# Side-chain replacements in a minibinder against an archaeal peptidase A2 protein

The target is a peptidase A2 domain-containing protein from a Thermoprotei archaeon: MESNRIRVIKGEYSYEEKPPVPIVPIRVYSPTKQRYIDIKAKIDTGFSGSLLLSLDNYLKLKLHLYEKSKVYGVFAGGYGIELRRSRGFIELNNTLILCDVYTSILAKRNILGRAILNRFKLILWLKNNIVEIHLI

The starting design is a helical minibinder of 90 residues: MSLLEVFRRFKKRYGMPDSDALVIVSIVRKARAGQGLSADMVQLLRELAEKSKGNPELSALFKGLIKNPDKESLAAYLSKILKKVFASKN

Predicted starting complex, target first:
Amino acid sequence: MESNRIRVIKGEYSYEEKPPVPIVPIRVYSPTKQRYIDIKAKIDTGFSGSLLLSLDNYLKLKLHLYEKSKVYGVFAGGYGIELRRSRGFIELNNTLILCDVYTSILAKRNILGRAILNRFKLILWLKNNIVEIHLI
Amino acid sequence: MSLLEVFRRFKKRYGMPDSDALVIVSIVRKARAGQGLSADMVQLLRELAEKSKGNPELSALFKGLIKNPDKESLAAYLSKILKKVFASKN
């Protein structure tokens, strides 16, 4: 079958932080799929969830209207914060993935975590500017 | 004044749900960064003003924000509102 889609999401390292951080473009849909945003998300295997959005992006998708039970996250460094949890879809190279979508009052960044990343082969290589998610 | 305290104080002062308070926190953060309201945010505020007709003080808050969308007027309006919210007896 000639149309077996082999999907690789290509990102890049961002030098806006030091040391540089791997980022990947993703499209995020609201639960009804009527709204979407295109964002760059930091790849962070230290985040145990699926997707954390900045508060602004969370509100833009109106995810505050589809919230599930709150979750209290504990990050490295010792302090728990209240994570708000909603639902949505991540589109990675034409594949829709239903997932929880998180935010907090303090969230200013978009973070893709290991609840998604663990499903795929991830290649991170700063020297050659390689950031790839293989959706096999 | 932390954004968490803004969240708590606006909820208490206006009797607003979490969802509305998150919108307020986003606006305060943008105003502190020298930004005005986006078109998306103005539209969301119109929806909130309509939803809150049964709470005149809350509706007036949202309508006041809509009337002050540029960075200078937003900062001025929020300064007045924050003074009221944080001066009130808890």
């Amino acid at each position: 079958m000639e149309s077996n889609r082999i999907r690789v999401i290509k990102g890049e390292y961002s030098y806006e932080e030091k040391p540089p951080v791997p980022i990947v473009p993703i499209r995020v849909y609201s639960p009804t799929k009527q709204r979407y945003i295109d964002i760059k998300a930091k790849i962070d295997t230290g985040f145990s969830g699926s997707l954390l959005l900045s508060l602004d992006n969370y509100l833009k998708l109106k995810l505050h209207l589809y919230e599930k039970s709150k979750v209290y996250g504990v990050f490295a460094g010792g302090y728990g914060i209240e994570l708000r949890r909603s639902r949505g879809f991540i589109e990675l190279n034409n594949t829709l993935i239903l997932c929880d979508v998180y935010t907090s009052i303090l969230a200013k960044r978009n973070i893709l975590g290991r609840a998604i990343l663990n499903r795929f082969k991830l290649i991170l290589w700063l020297k050659n500017n390689i950031v790839e998610i293989h959706l096999i | 004044m932390s954004l968490l305290e803004v969240f708590r104080r606006f909820k208490k002062r206006y009797g607003m749900p979490d969802s509305d308070a998150l919108v307020i926190v986003s606006i305060v953060r943008k105003a502190r960064a020298g930004q005005g309201l986006s078109a998306d945010m103005v539209q969301l505020l119109r929806e909130l003003a309509e939803k809150s007709k049964g709470n005149p003080e809350l509706s007036a808050l949202f309508k006041g924000l809509i009337k002050n969308p540029d960075k200078e007027s937003l900062a001025a309006y929020l300064s007045k509102i924050l003074k009221k919210v944080f001066a009130s007896k808890n």

The target site combines hydrophobic residues (L55, L59, I105, L106) with basic ones (K60, K62, K70, R84, K108), along with H64 and the acidic D56. The binder meets it mainly through helices 2 and 3, with some help from helix 1. All structures and binding outcomes here are computed rather than measured.

1. Binder L44, on helix 3, only grazes target H64. Is L44N one to keep or toss? Keep; predicted binding improves. The asparagine hydrogen-bonds to target K62, although binder L22 loses its contact with target L55. A polar group with a partner probably serves this spot better than an underused leucine.

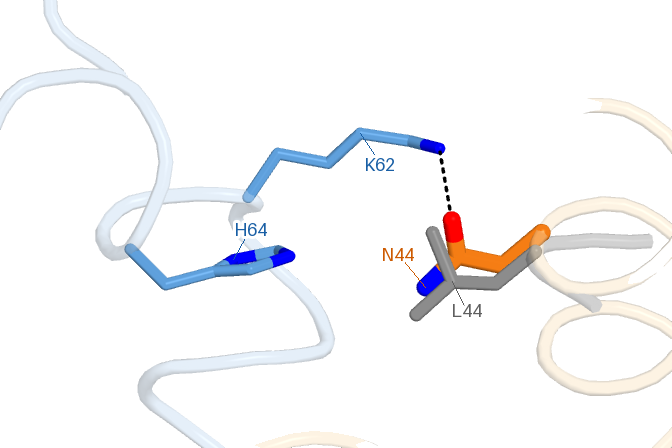
L44N is shown with the old side chain in gray, the new one in orange, and target K62 and H64 in blue. Only one of the repeated predictions is pictured each time, with dashes for its possible hydrogen bonds; some don't hold up in repeat predictions, and the text doesn't count them.

2. Binder D18, on helix 2, lies against target R84 and forms a salt bridge with it. Can you tell whether D18Y improves or worsens binding? It worsens predicted binding greatly. No reliable bound arrangement emerges, so there are no new contacts to interpret. Lost charge and added bulk are both plausible causes.

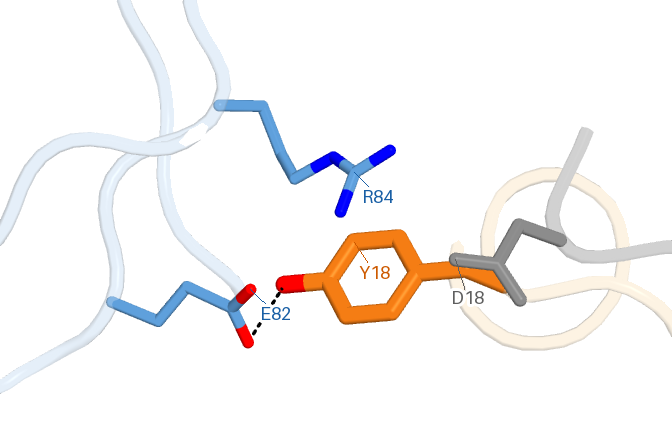
D18Y is shown with target E82 and R84.

3. D18N puts a neutral amide of similar size in place of the acid paired with target R84. Does it strengthen binding? No, modelled binding gets weaker. The asparagine only brushes R84. Binder helix 2 gains contacts with target L55 and I105, while binder F7 loses I105. With shape nearly preserved, the missing charge is the likely cost.

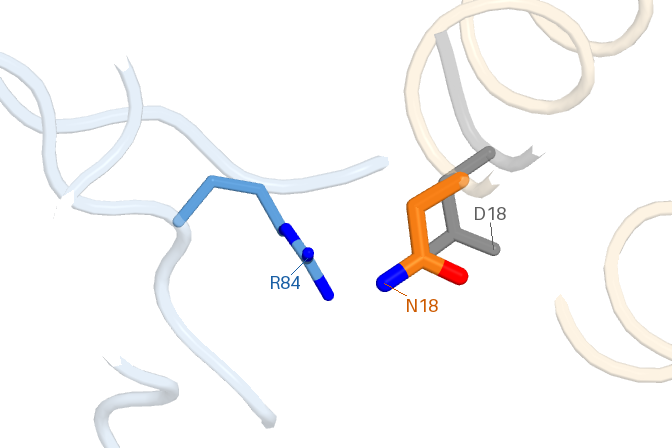
D18N is shown with target R84.

4. Binder F62, on helix 4, has no lasting contact with the target. Is F62Y harmful or helpful? Helpful, by the prediction, and it is carried forward. The tyrosine makes no lasting contact either, so the interface does not explain the gain.

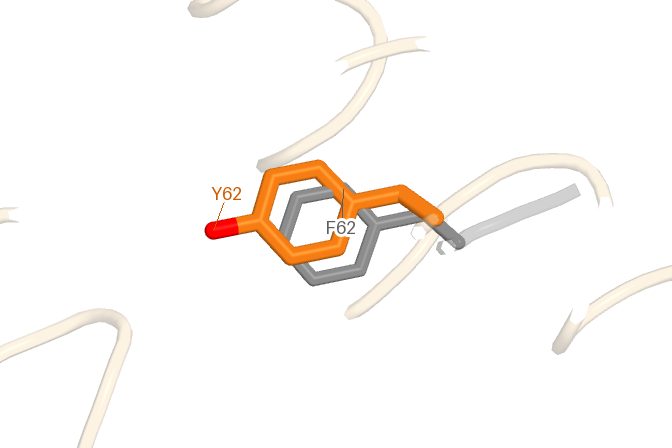
F62Y is shown, with no target residue near enough to draw.

5. On binder helix 2, L22 rests against target R84 and K30 lightly touches target D56. Should L22I+K30R be kept or tossed? Tossed; computed binding worsens. The isoleucine reaches target L59 and H64 as well as R84, while the arginine finds no steady partner. Binder S26 trades its hydrogen bond to target D56 for contact with target L55, and binder V25 meets target I105. A β-branched residue may suit the helix less well, but neither replacement is tested alone.

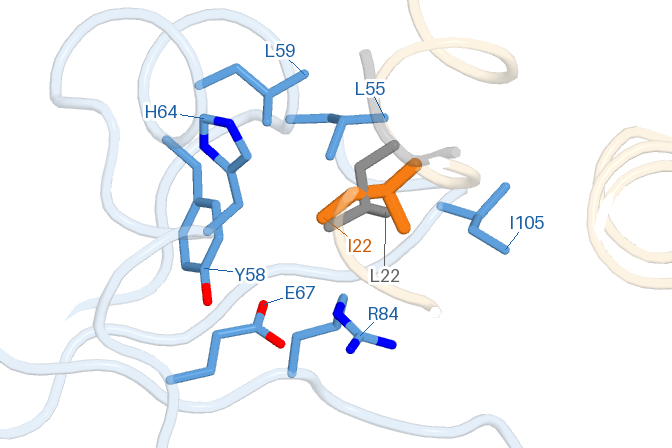
L22I is shown amid target residues including L55, L59, H64 and R84.

6. Binder L58, on helix 4, makes no consistent target contact. Does L58A improve or worsen binding? It improves predicted binding and joins the best design so far. The alanine also stays off the target, while binder S26 gives up its hydrogen bond to target D56 and settles against target L55. A shift in helix packing is possible, but the same exchange occurs in trial 5, so it is not a sufficient explanation.

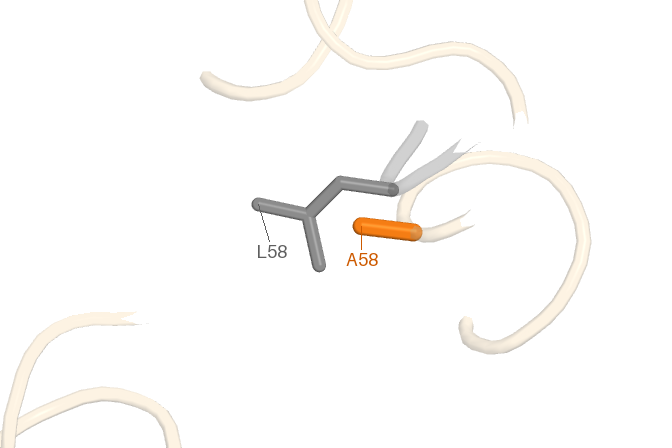
L58A is shown, with no target residue within drawing range.

7. Binder L4, on helix 1, just reaches target I105. Does L4V strengthen binding? No, predicted binding stays about the same, and leucine remains. Valine makes the same glancing contact, which probably contributes little in either form.

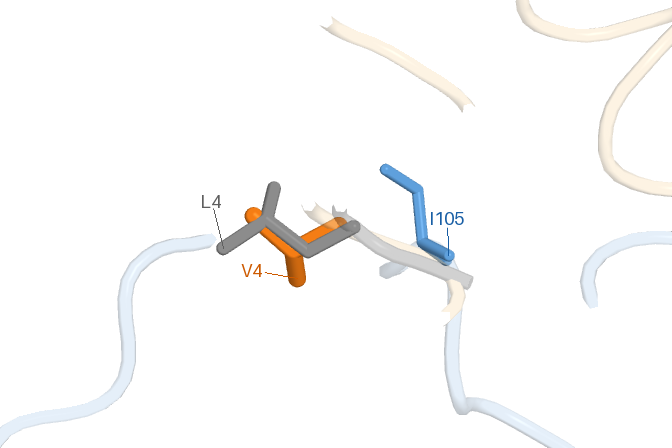
L4V is shown with target I105.

8. Binder N44 hydrogen-bonds to target K62. Is N44I harmful or helpful? Harmful, according to the model. The isoleucine leans on target L59 but cannot make that bond. Binder L3 loses target L106, and binder R29 loses a hydrogen bond to the backbone of target I105, though binder S26 regains target D56. Asparagine has now outdone both leucine and isoleucine, suggesting that hydrogen bonding matters more here than hydrophobic contact.

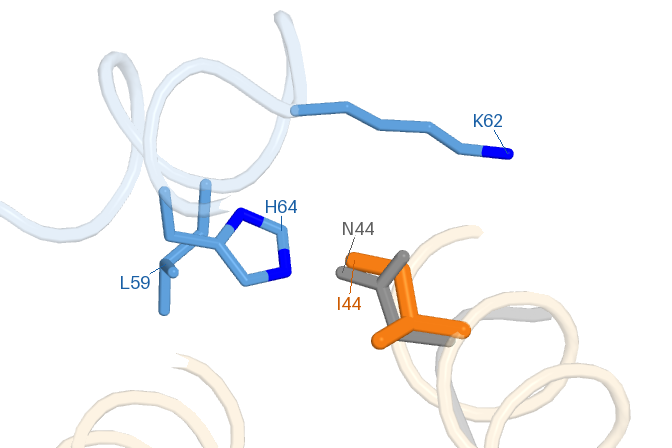
N44I is shown with target L59, K62 and H64.

9. On binder helix 3, D40 and E47 form salt bridges with target K60 and K62, respectively. D40F+E47L: keep or toss? Toss; predicted binding worsens sharply. The phenylalanine still lies along K60, the leucine hardly reaches K62, and binder S26 again bonds to target D56. Removing two acids that face lysines is the likely cause, though their separate shares are unknown.

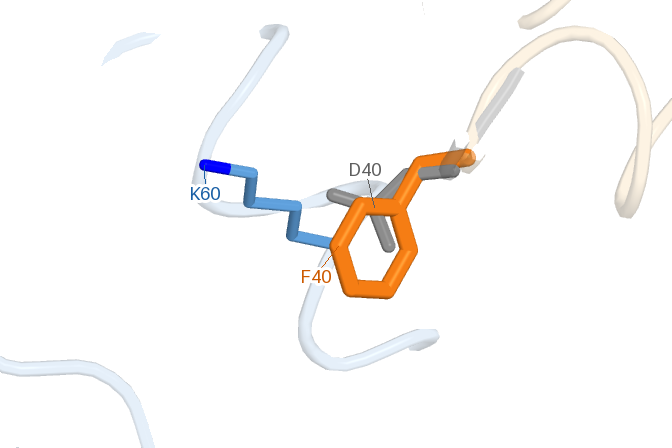
D40F is shown with target K60.

10. In the best design so far, binder D18 forms salt bridges with both target K70 and R84. Can you tell whether D18R improves or worsens binding? It worsens computed binding by a wide margin. The arginine still touches R84, but puts a positive charge beside both basic residues, presumably turning attraction into repulsion.

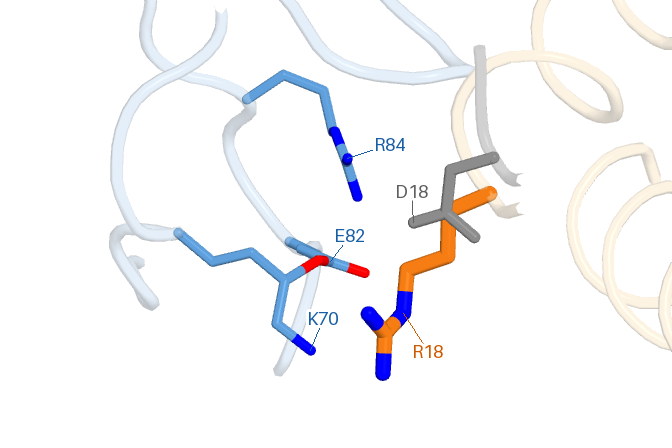
D18R is shown with target K70, E82 and R84.

11. Binder S19, on helix 2, sits against target H64, and binder E47 pairs with target K62. Does S19T+E47Q strengthen binding? No, predicted binding gets much weaker. The threonine keeps the H64 contact, and the glutamine makes a hydrogen bond in place of the salt bridge. Binder L3 loses target L106, while binder S26 recovers its bond to target D56. As in trial 9, lost charge at position 47 is a suspect, but threonine's extra methyl group could also matter.

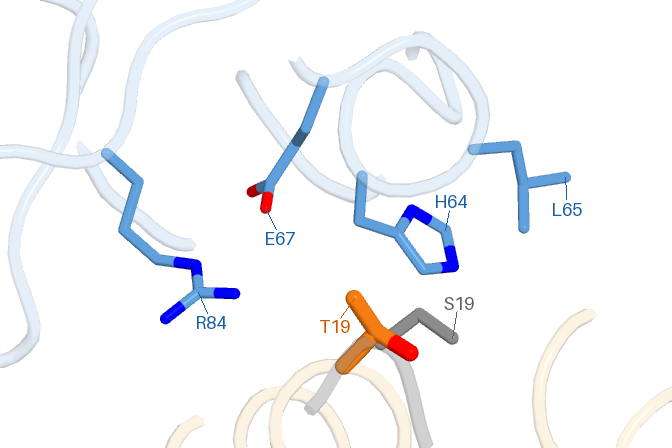
S19T is shown with target H64, L65, E67 and R84.

12. On binder helix 2, S26 rests on target L55, while I27 has no regular target partner. Is S26A+I27V harmful or helpful? Helpful, in the prediction, and both replacements are kept. The alanine stays on L55 and the valine remains off the target. Binder V25 and R29 now also reach L55, and binder L4 takes over from F7 against target I105. Alanine favors helices and plausibly suits a hydrophobic neighbor better than serine does, but the gain can only be assigned to the pair.

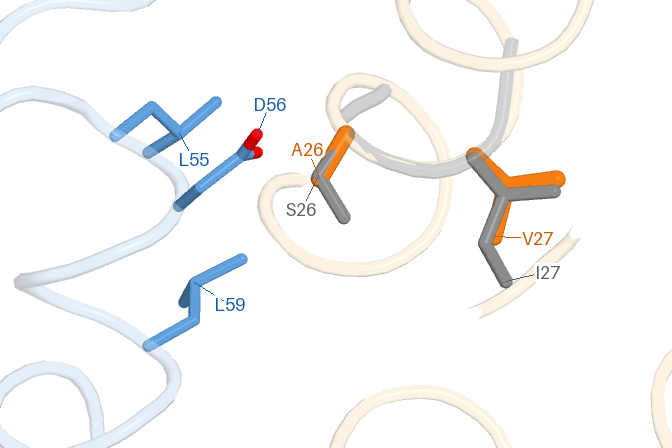
S26A+I27V is shown with target L55, D56 and L59.

13. Binder R29, on helix 2, lies across target L55 and hydrogen-bonds to the backbone of target I105 and A107. Would you keep or toss R29E? Toss; modelled binding worsens. The glutamate gains a salt bridge with target K108 but sits near the like charge of target D56. Binder L3 and A26 lose their hydrophobic contacts, while binder F7 returns to target I105. Glutamate cannot donate hydrogen bonds to backbone carbonyls, and the new bridge apparently fails to compensate.

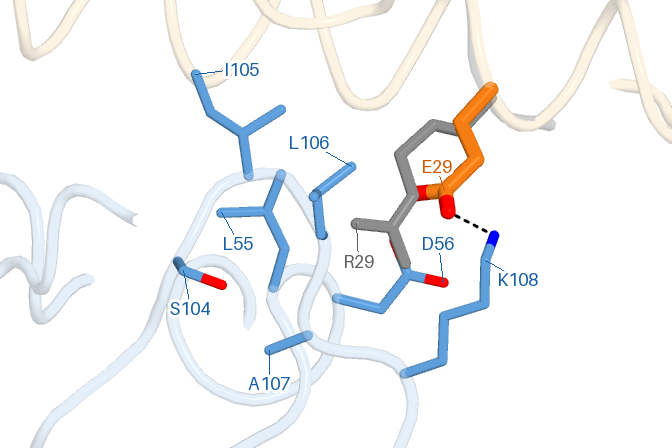
R29E is shown with target L55, D56 and the loop from S104 to K108.

14. R29G removes the binder side chain that touches target L55 and bonds to the target loop's backbone. Does it improve or worsen binding? It worsens predicted binding. Glycine holds no target contact, though binder F7 again meets target I105. No repelling charge is introduced this time, which suggests that arginine's own contacts matter. Glycine may also loosen the helix.

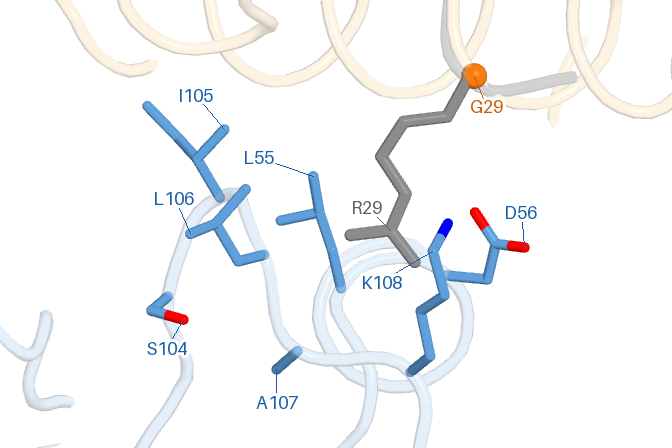
R29G is shown with target L55, D56 and the loop from S104 to K108.

15. Binder L22 sits against target R84. Does L22F strengthen binding? No, computed binding gets far weaker. The ring touches target L55 and I105 as well as R84, so lost contacts do not explain the drop. It may fit poorly in a space that suits leucine. As in trial 5, touching more of the target from this position does not bring a better design.

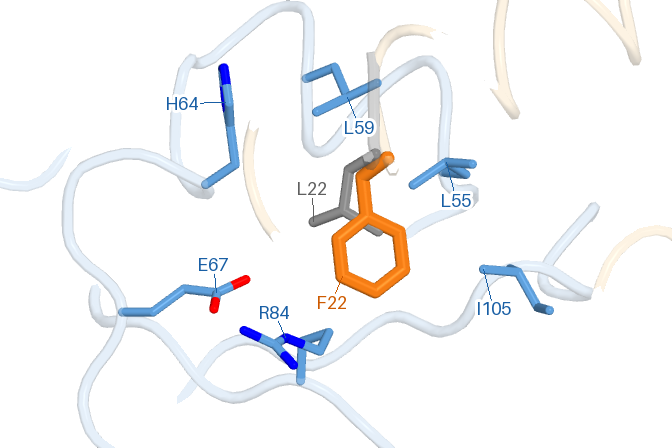
L22F is shown amid target residues including L55, R84 and I105.

16. D18E lengthens the binder acid that bridges target K70 and R84. Is it harmful or helpful? Neither, by the prediction, so aspartate stays. Glutamate keeps both salt bridges and still lies against R84. Set beside tyrosine, asparagine and arginine, it suggests that negative charge matters more here than exact length.

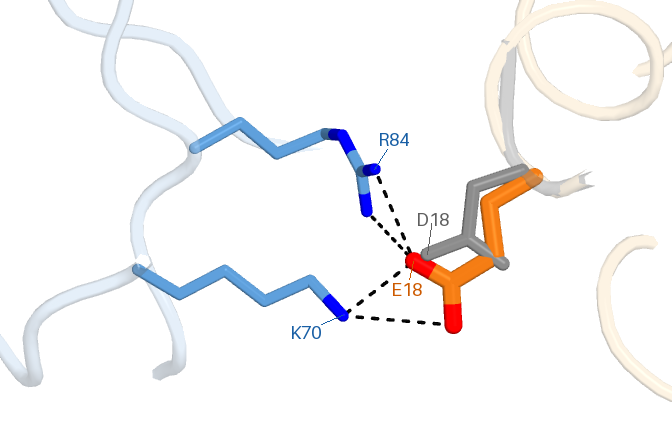
D18E is shown with target K70 and R84.

17. Binder L4 now nestles against target I105. L4M: keep or toss? Either; predicted binding is essentially unaffected, and leucine is retained. Methionine makes the same contact. Together with the valine result, this points to a position that tolerates several hydrophobic shapes.

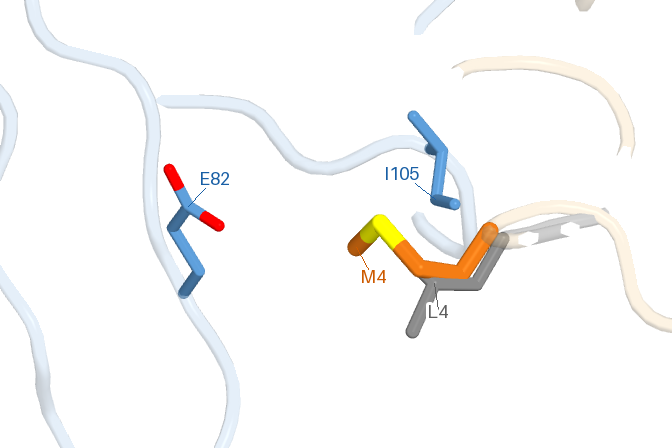
L4M is shown with target E82 and I105.

The best design overall comes from trial 12 and carries S26A+I27V+L44N+L58A+F62Y: MSLLEVFRRFKKRYGMPDSDALVIVAVVRKARAGQGLSADMVQNLRELAEKSKGNPEASALYKGLIKNPDKESLAAYLSKILKKVFASKN

It is predicted to bind far better than the starting design, and its interface is modelled with confidence.

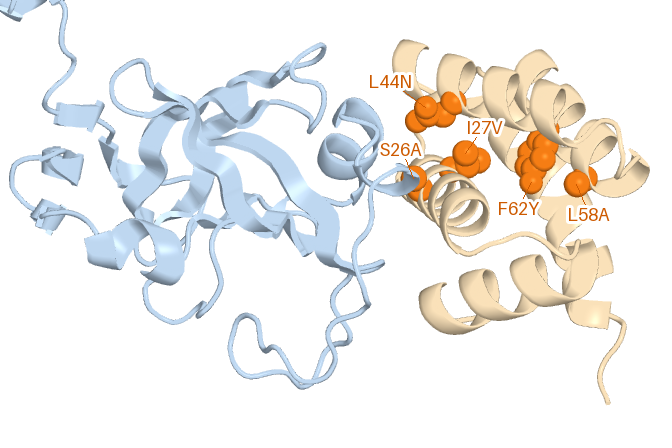
The final complex is shown with the target in pale blue, the binder in pale orange, and the side chains changed by S26A+I27V+L44N+L58A+F62Y as orange spheres.

Against this target, the predictions favor a binder whose helix 2 carries an acid, aspartate or glutamate, at position 18 to meet target K70 and R84, and arginine at 29 to bond to the backbone of target I105 and A107. Between them, they favor modest nonpolar side chains: leucine at binder position 22, with V25 and A26 over target L55, although V25 is never varied and A26 arrives together with V27. On binder helix 3, they favor asparagine at 44, which in the final model bonds to target K62 and the backbone of target L59. Acids at binder positions 40 and 47, facing target K60 and K62, also look worth retaining, though the evidence comes only from paired replacements.

Binder position 4 accepts leucine, valine or methionine beside target I105, and binder A58 and Y62 are favored for reasons the contacts do not reveal. The predictions argue against neutral or positive residues at binder position 18, phenylalanine at 22, glutamate or glycine at 29, and hydrophobic residues in place of the polar groups that face the target's lysines.